# Side-chain swaps in a minibinder against a Lactonifactor trigger factor domain protein

Target sequence: MGCSDYVKELKYLQIRLDQSNMDEPQIKEALLEKAAEQSTIDVPEDQVQREYTALVQAAKQKIRYEYMAEGKPFYGFPESLYTALESLRAEAYCSVKTELLLQAVIEAEHLEISREELEREGLASAKRLEVTPEMARMFYGDDYGLLKNDLLRRKAIDLIYEHAVLV

Starting binder sequence: RYRRELRRFFRRLLKRYFKVMAEARRRAGGGGPPPPEPLPEELEEEPEEDFSPEALAALEMFADNPEFAREQARKALV

Predicted starting complex, target first:
């Protein structure tokens, strides 16, 4: 049941990265890729398939939105979607691998989030989305509990970033 | 890279959706107090313009897919 079944060897501290021409989100993404590469992770195919399906659906929804917003009739998805499917599969694989890495880091570092932090971050998210706290609770739960794992992942990413060796 | 682009796109779209939903609720008179001083001619000035094509598309995408909307809202945390 735990992520230790998939992560055989975990290496996430003092990751060296050349940060030339990178902003902070790019640095964090690259660090996660390097940490996952240096670690030994058995990536389960069923999780990759589920993530791939979700990515394809999101890509399809973006395309349909674009047609509707422009008032264009929709006769089917463009060829550019189908040529992107291999890339979407590669993205799904990376996403699952990174998720397993982050879950292992959360466990190894015993990262936790207090109820106070959870509420504060839920309200901050509501402010960024320009919604009332009531609407935010509809999306995240009355106690913002649905955000817990995302905030823990953020803490794990920040920890990797703080311990990185940026050149 | 497709994941980053999708997240940015849906974050912008979700903000538009909530803005449209708030405006639609205001036009329907739901929950809000009535204006304190309506003028007779202004009572005939109900919203006359349809939502933009972008607004209507955002409503259609998320109103029919609440679970998708919740997932995109969660991802916007990042």
């Amino acid at each position: 049941m735990g992520c230790s079944d998939y992560v055989k060897e975990l290496k996430y501290l003092q990751i060296r990265l050349d940060q030339s021409n990178m902003d902070e989100p790019q640095i964090k993404e690259a660090l996660l890729e390097k940490a996952a590469e240096q670690s030994t992770i058995d990536v389960p195919e069923d999780q990759v398939q589920r993530e791939y399906t979700a990515l394809v659906q999101a890509a399809k929804q973006k395309i349909r939105y674009e047609y509707m917003a422009e008032g264009k009739p929709f006769y089917g998805f463009p060829e550019s979607l189908y040529t992107a499917l291999e890339s979407l599969r590669a993205e799904a694989y990376c996403s699952v691998k990174t998720e397993l890495l982050l879950q292992a880091v959360i466990e190894a570092e015993h990262l936790e989030i207090s109820r106070e932090e959870l509420e504060r971050e839920g309200l901050a998210s509501a402010k960024r989305l320009e919604v009332t706290p009531e609407m935010a609770r509809m999306f995240y739960g009355d106690d913002y509990g649905l955000l817990k794992n995302d905030l823990l992942r953020r803490k794990a990413i920040d920890l990797i970033y703080e311990h990185a060796v940026l050149v | 890279r497709y994941r980053r682009e999708l997240r940015r796109f849906f974050r912008r779209l979700l903000k538009r959706y909530f803005k449209v939903m708030a405006e639609a609720r205001r036009r329907a008179g739901g929950g809000g107090p009535p204006p304190p001083e309506p003028l007779p001619e202004e009572l005939e000035e109900e919203p006359e313009e349809d939502f933009s094509p972008e607004a209507l598309a955002a409503l259609e995408m998320f109103a029919d897919n609440p679970e998708f909307a919740r997932e995109q809202a969660r991802k916007a945390l990042v």

The target is a trigger factor C-terminal domain-containing protein from Lactonifactor, possibly just one domain of it. The 78-residue minibinder meets a mostly helical site. Target Ala58, Gln61, Lys62, Tyr65 and Met68 form one surface, and target Leu129, Met135 and Phe139 form a hydrophobic patch. The site also includes acidic target residues such as Glu29, Glu91 and Asp150.

None of these binders has been made or tested, and all structures and binding effects are computed. Each trial applies one or more swaps to the parent, meaning the best binder so far.

## Trial 1: Lys15→Gln

Binder Lys15, in helix 1, rests against target Leu129. With glutamine here, predicted binding is essentially unchanged, and the parent stays. Gln15 only grazes target Arg128 and Leu129, which suggests that neither the lysine's charge nor its packing contributes much.

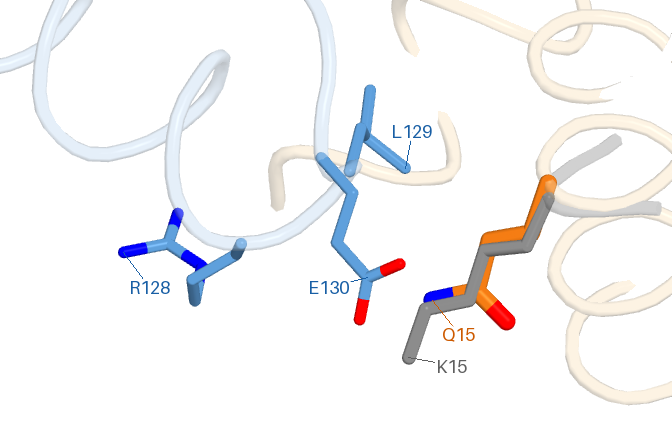
Lys15→Gln near target Arg128, Leu129 and Glu130, with the old side chain gray, the new one orange and target residues blue. Dashes in these pictures mark polar contacts in a single prediction; only those that persist from model to model count as bonds in the text.

## Trial 2: Val78→Arg

Val78, the binder's last residue, lies in a loop and has no lasting contact with the target. Predicted affinity rises with arginine, and this variant becomes the parent.

Arg78 forms a salt bridge with target Glu99 and lies against target Asp150 and Arg153. The long, positive side chain probably reaches acidic surface that valine cannot, and this seems to outweigh the like charge of target Arg153.

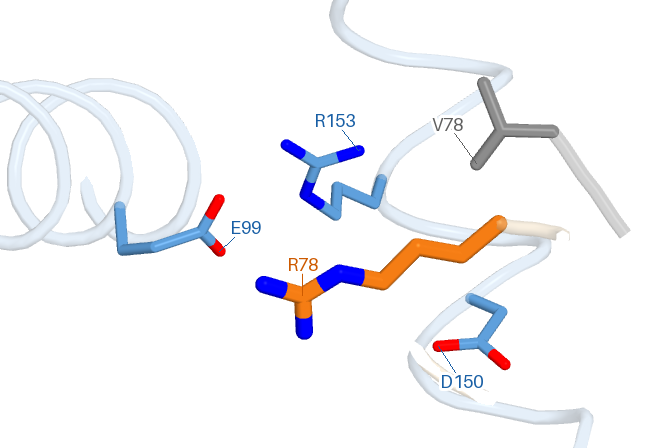
Val78→Arg with target Glu99, Asp150 and Arg153.

## Trial 3: Arg3→Glu

In helix 1, binder Arg3 makes a salt bridge with target Glu91 and touches target Leu55 and Ser95. Reversing its charge is predicted to destabilize the complex severely, so the swap is dropped.

The variant cannot be placed reliably on the target. A likely cause is that an attraction to target Glu91 becomes a repulsion between carboxylates.

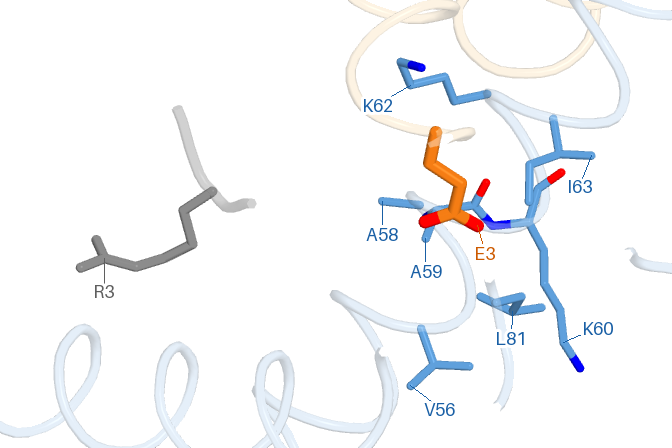
Arg3→Glu laid onto the earlier design's pose, with target Val56, Ala58, Ala59 and Lys62 among the residues drawn.

## Trial 4: Arg70→Val

Binder Arg70, in helix 4, leans on target Phe139. Predicted binding is reduced with valine, and the parent is kept.

Val70 still touches target Phe139, while binder Arg74 loses its salt bridge to target Asp150 and meets target Leu146. Whether that shift matters is unclear. A short, β-branched residue may suit this helical position less well than a flexible, polar one.

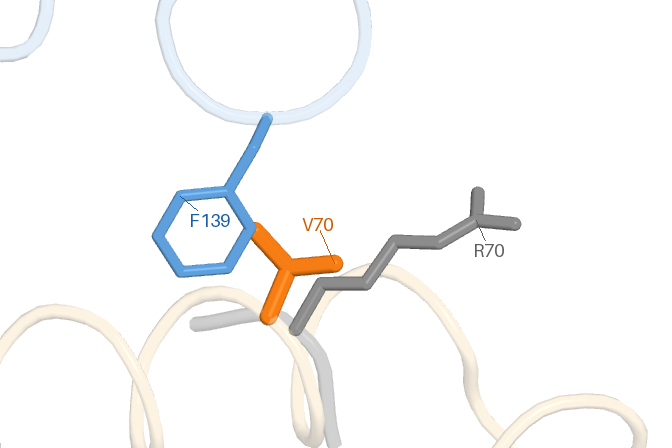
Arg70→Val beside target Phe139.

## Trial 5: Met21→Ile

Met21, in binder helix 1, only brushes target Met135. Isoleucine is predicted to stabilize the complex and is carried forward.

Ile21 sits firmly against target Met135, and binder Arg70 gains a hydrogen bond to the backbone of target Met138. The more rigid hydrophobic side chain plausibly gives this edge of the patch a steadier surface to meet.

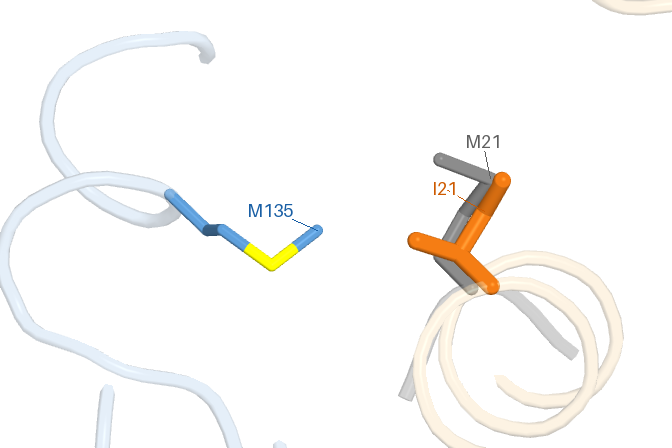
Met21→Ile beside target Met135.

## Trial 6: Leu14→Asp

From helix 1, binder Leu14 contacts target Leu129 and Phe139. Predicted affinity falls steeply with aspartate, and leucine stays.

No dependable bound arrangement emerges. Aspartate would have to shed water beside nonpolar side chains that cannot compensate its charge, which probably accounts for the loss.

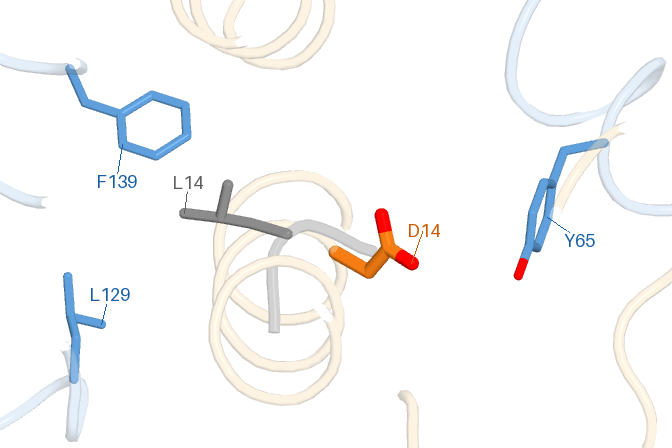
Leu14→Asp with target Tyr65, Leu129 and Phe139.

## Trial 7: Tyr2→Trp + Arg78→Gln

Binder Tyr2, in helix 1, touches target Ala59, Ala84 and Leu88 and makes a backbone hydrogen bond to target Glu91. Binder Arg78 pairs with target Glu99. Together the swaps greatly reduce predicted binding, and neither is kept.

Trp2 retains the tyrosine's contacts. Gln78 hydrogen-bonds to target Asp150 and Arg153 but lacks the salt bridge, and binder Phe18 loses touch with target Leu129. The missing charge pair is a plausible cause, though its effect cannot be separated from that of the larger ring.

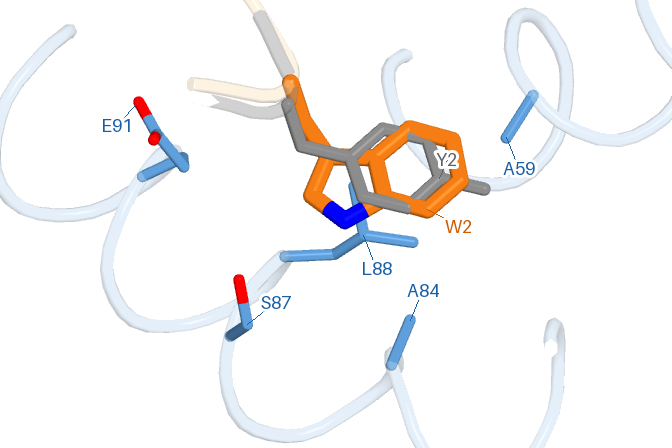
Tyr2→Trp with target Ala59, Ala84, Ser87, Leu88 and Glu91.

## Trial 8: Arg70→Tyr

Binder Arg70 now hydrogen-bonds to the backbone of target Met138 as well as touching target Phe139. Tyrosine is predicted to destabilize the complex strongly, so the parent stands.

Tyr70 lies against target Phe139 and bonds to that residue's backbone instead. Elsewhere, binder Arg16 and Glu54 lose hydrogen bonds to target Tyr65. The local contacts do not explain so large a loss, although a rigid ring might disturb how the binder sits.

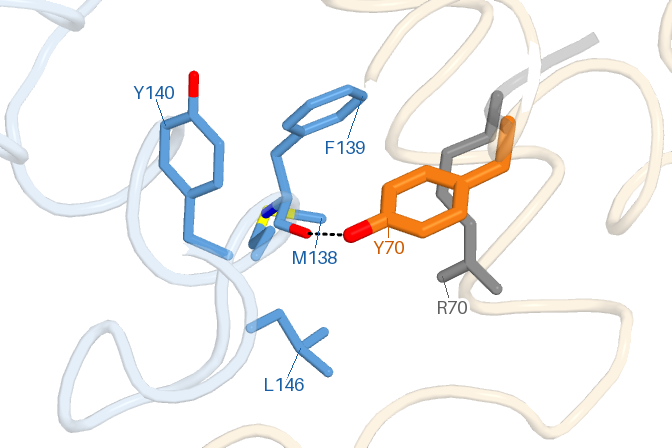
Arg70→Tyr with target Met138, Phe139, Tyr140 and Leu146.

## Trial 9: Tyr2→Phe + Glu54→Met

Binder Tyr2 lies against target Ala59, Ala84 and Leu88, while binder Glu54, in helix 3, makes a backbone hydrogen bond to target Tyr65. Predicted affinity falls, and the pair is set aside.

Met54 keeps that bond and adds packing against target Tyr65 and Ala69. However, Phe2 no longer reaches target Ala84, and binder Leu14 and Ala57 lose target Leu129 and Ala69, respectively. These losses may outweigh the added packing, but neither swap can be blamed alone.

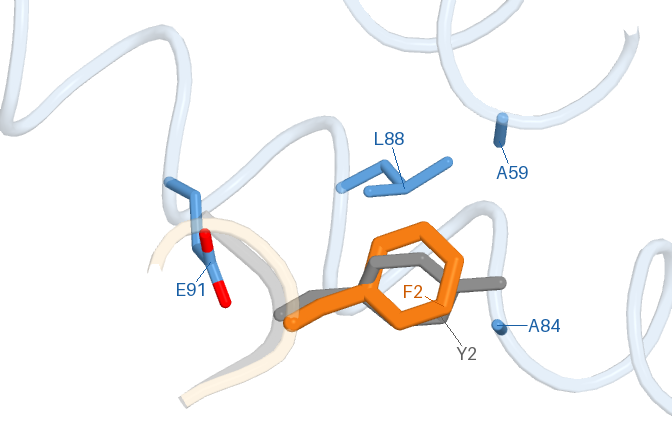
Tyr2→Phe with target Ala59, Ala84, Leu88 and Glu91.

## Trial 10: Met61→Ile

Binder Met61, in helix 3, nestles among target Gln61, Tyr65 and Met68. Predicted binding is improved by isoleucine, which joins the parent.

Ile61 has the same partners. Binder Tyr2 gains contact with target Ser87 and binder Phe9 with target Gln61, while binder Arg70 loses its bond to target Met138. A branched side chain may fit more snugly, but the contacts give no clear explanation.

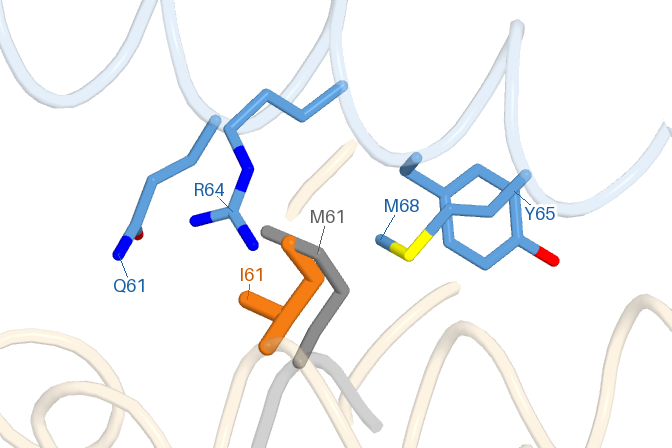
Met61→Ile with target Gln61, Arg64, Tyr65 and Met68.

## Trial 11: Tyr2→Arg + Glu60→Ala

In this parent, binder Tyr2 meets target Ala84, Ser87 and Leu88, and binder Glu60, in helix 3, meets target Met68. Predicted affinity falls sharply, and both swaps are discarded.

The model finds no trustworthy placement for the variant. A charge on a largely nonpolar surface could be responsible, as could the shorter side chain at binder position 60.

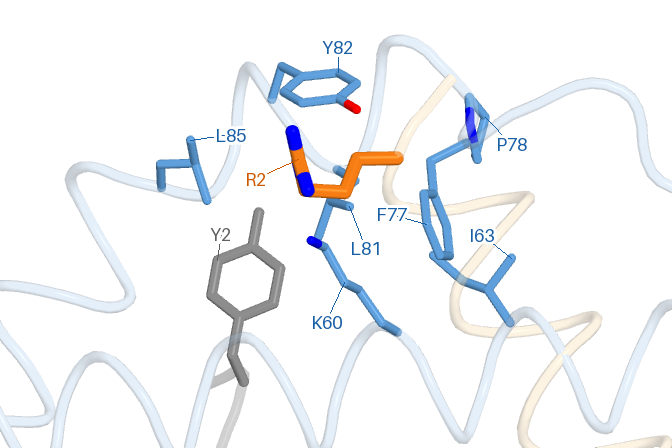
Tyr2→Arg laid onto the earlier design's pose, with target Ile63, Phe77, Leu81 and Tyr82 among the residues drawn.

## Trial 12: Arg74→Phe

Binder Arg74, in helix 4, runs along target Phe139, Tyr140 and Leu146 and forms a salt bridge with target Asp150. With phenylalanine, predicted binding is much reduced, and the parent is retained.

Phe74 touches the same hydrophobic residues without the salt bridge. That difference need not be the cause, since a broad, rigid ring may simply fit this space less well than an aliphatic chain.

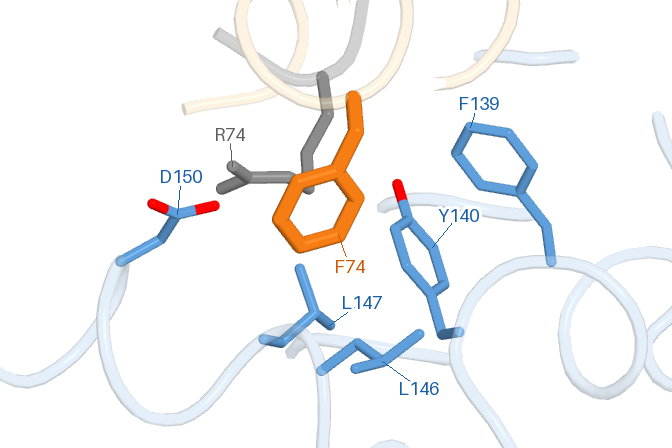
Arg74→Phe with target Phe139, Tyr140, Leu146, Leu147 and Asp150.

## Trial 13: Arg70→Gln

At this stage binder Arg70 touches only target Phe139. Glutamine leaves predicted affinity about level, so arginine remains.

Gln70 keeps the contact and hydrogen-bonds to the backbone of target Phe139. Tyrosine makes that bond too, so it cannot be what separates them. Taken with valine, these variants suggest that the position prefers a flexible, polar side chain, charged or not.

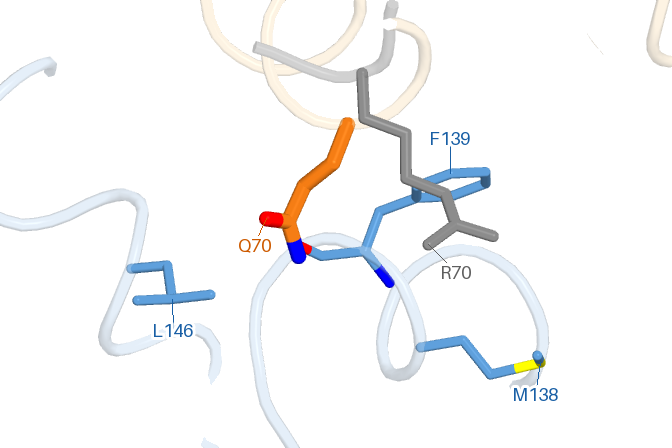
Arg70→Gln with target Met138, Phe139 and Leu146.

## Trial 14: Phe10→Arg + Ile61→Phe

Binder Phe10, in helix 1, covers target Ala58, and binder Ile61 contacts target Gln61, Tyr65 and Met68. The combination is predicted to destabilize the complex greatly and is not carried forward.

Its bound position is too uncertain for contacts to be read. Arg10 may bury a charge and Phe61 may crowd the target helix, but the trial does not distinguish these possibilities.

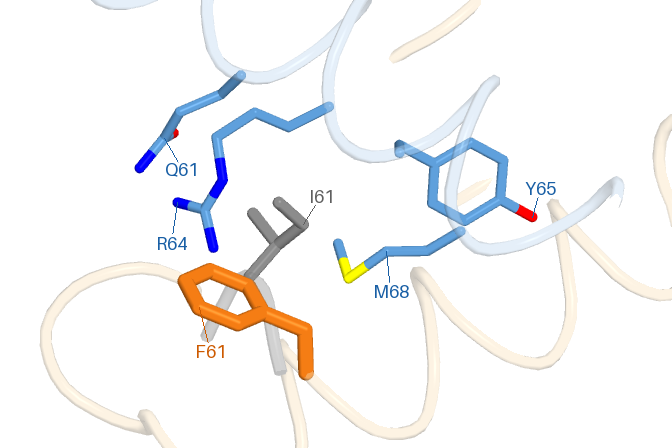
Ile61→Phe laid onto the earlier design's pose, with target Gln61, Arg64, Tyr65 and Met68.

## Trial 15: Phe10→Trp + Pro36→Phe

Binder Phe10 still rests on target Ala58, whereas Pro36, in a binder loop, makes no persistent target contact. Predicted affinity rises, and both swaps enter the parent.

Trp10 lies against target Ala58 and Gln61 and hydrogen-bonds to the alanine's backbone, which a phenylalanine ring cannot do. Phe36 meets target Met138 and Phe139, and neighboring binder Pro35 now touches target Met135 and Met138. Binder Tyr2 gains target Ala59 but loses target Ala84, Ser87 and Glu91. The benefit may come from the new hydrogen bond, wider coverage of the hydrophobic patch, or both.

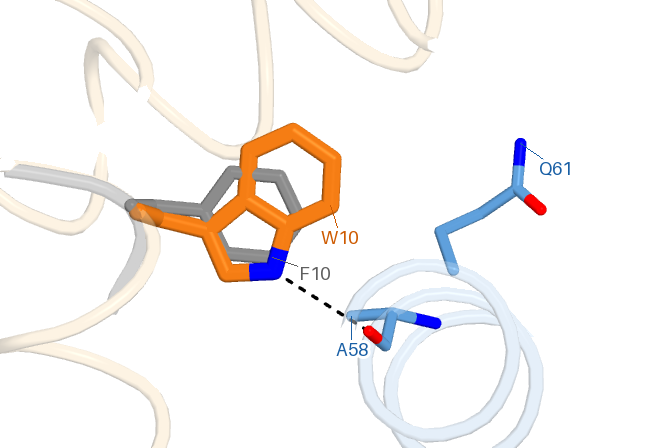
Phe10→Trp with target Ala58 and Gln61.

## Trial 16: Ile21→Glu

Binder Ile21 presses against target Met135. Glutamate brings a large fall in predicted affinity, so isoleucine is kept.

The variant settles into no convincing complex. With methionine tolerated and isoleucine preferred, the likely reason is that this position needs a nonpolar partner for the target's methionine.

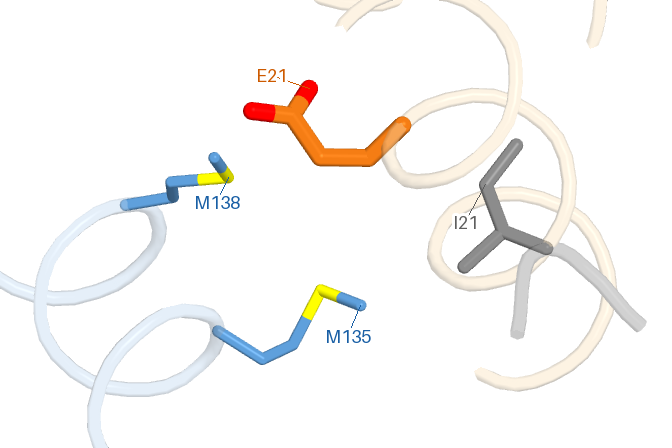
Ile21→Glu with target Met135 and Met138.

## Trial 17: Arg74→Ile

Binder Arg74 now contacts target Phe139 and Leu146 and still pairs with target Asp150. Predicted binding is about the same with isoleucine, and the parent stays.

Ile74 preserves the hydrophobic contacts, while binder Arg78 takes up a salt bridge to target Asp150. The charge at position 74 therefore appears dispensable, at least when another residue can substitute. Phenylalanine's poor showing may reflect shape, although it was tried on a different parent.

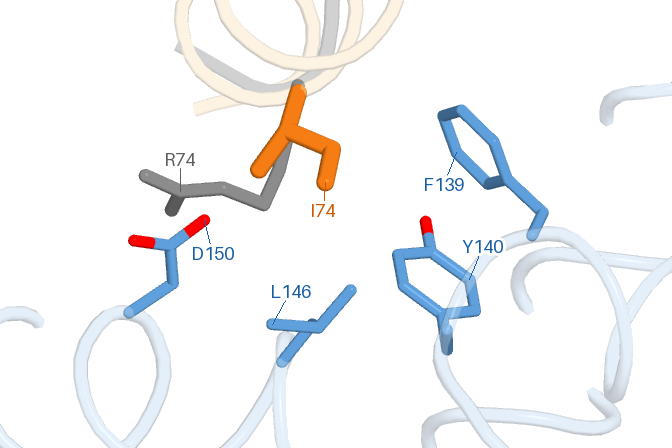
Arg74→Ile with target Phe139, Tyr140, Leu146 and Asp150.

## The final design

Best binder sequence: RYRRELRRFWRRLLKRYFKVIAEARRRAGGGGPPPFEPLPEELEEEPEEDFSPEALAALEIFADNPEFAREQARKALR

This design, reached in trial 15, carries Phe10→Trp + Met21→Ile + Pro36→Phe + Met61→Ile + Val78→Arg. Its predicted binding is greatly improved over the start, and its interface is modelled with confidence.

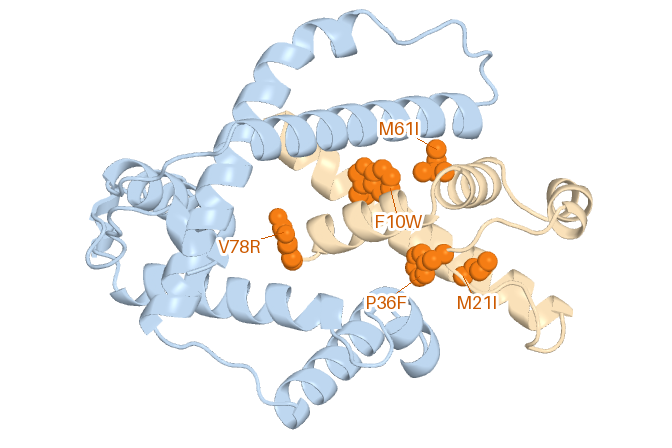
The whole final complex, with the target pale blue, the binder pale orange and side chains that differ from the start as orange spheres.

## What this target wants from a binder

The predictions favor nonpolar cover for target Leu129, Met135, Met138 and Phe139, supplied by binder Leu14, Phe18, Ile21 and Phe36. Along the target helix from Ala58 to Met68, they favor a compact hydrophobic residue such as isoleucine at binder position 61. Binder Trp10 adds a hydrogen bond there, though its benefit is seen only together with Phe36. Binder Leu6, Phe9 and Phe68 also line that helix but, like Phe18, were never varied.

Near the binder's ends, the predictions favor positive charge, with Arg3 facing target Glu91 and Arg78 facing target Glu99. Binder position 70 does best with flexible, polar arginine or glutamine, position 74 accepts arginine or isoleucine, and position 15 accepts lysine or glutamine.

The changes to avoid, by these predictions, are acidic residues at binder positions 3, 14 and 21, aromatic rings at 70 and 74, and valine at 70. Keeping binder Tyr2 is the cautious choice, because every replacement lowers predicted affinity, though always in the company of a second swap.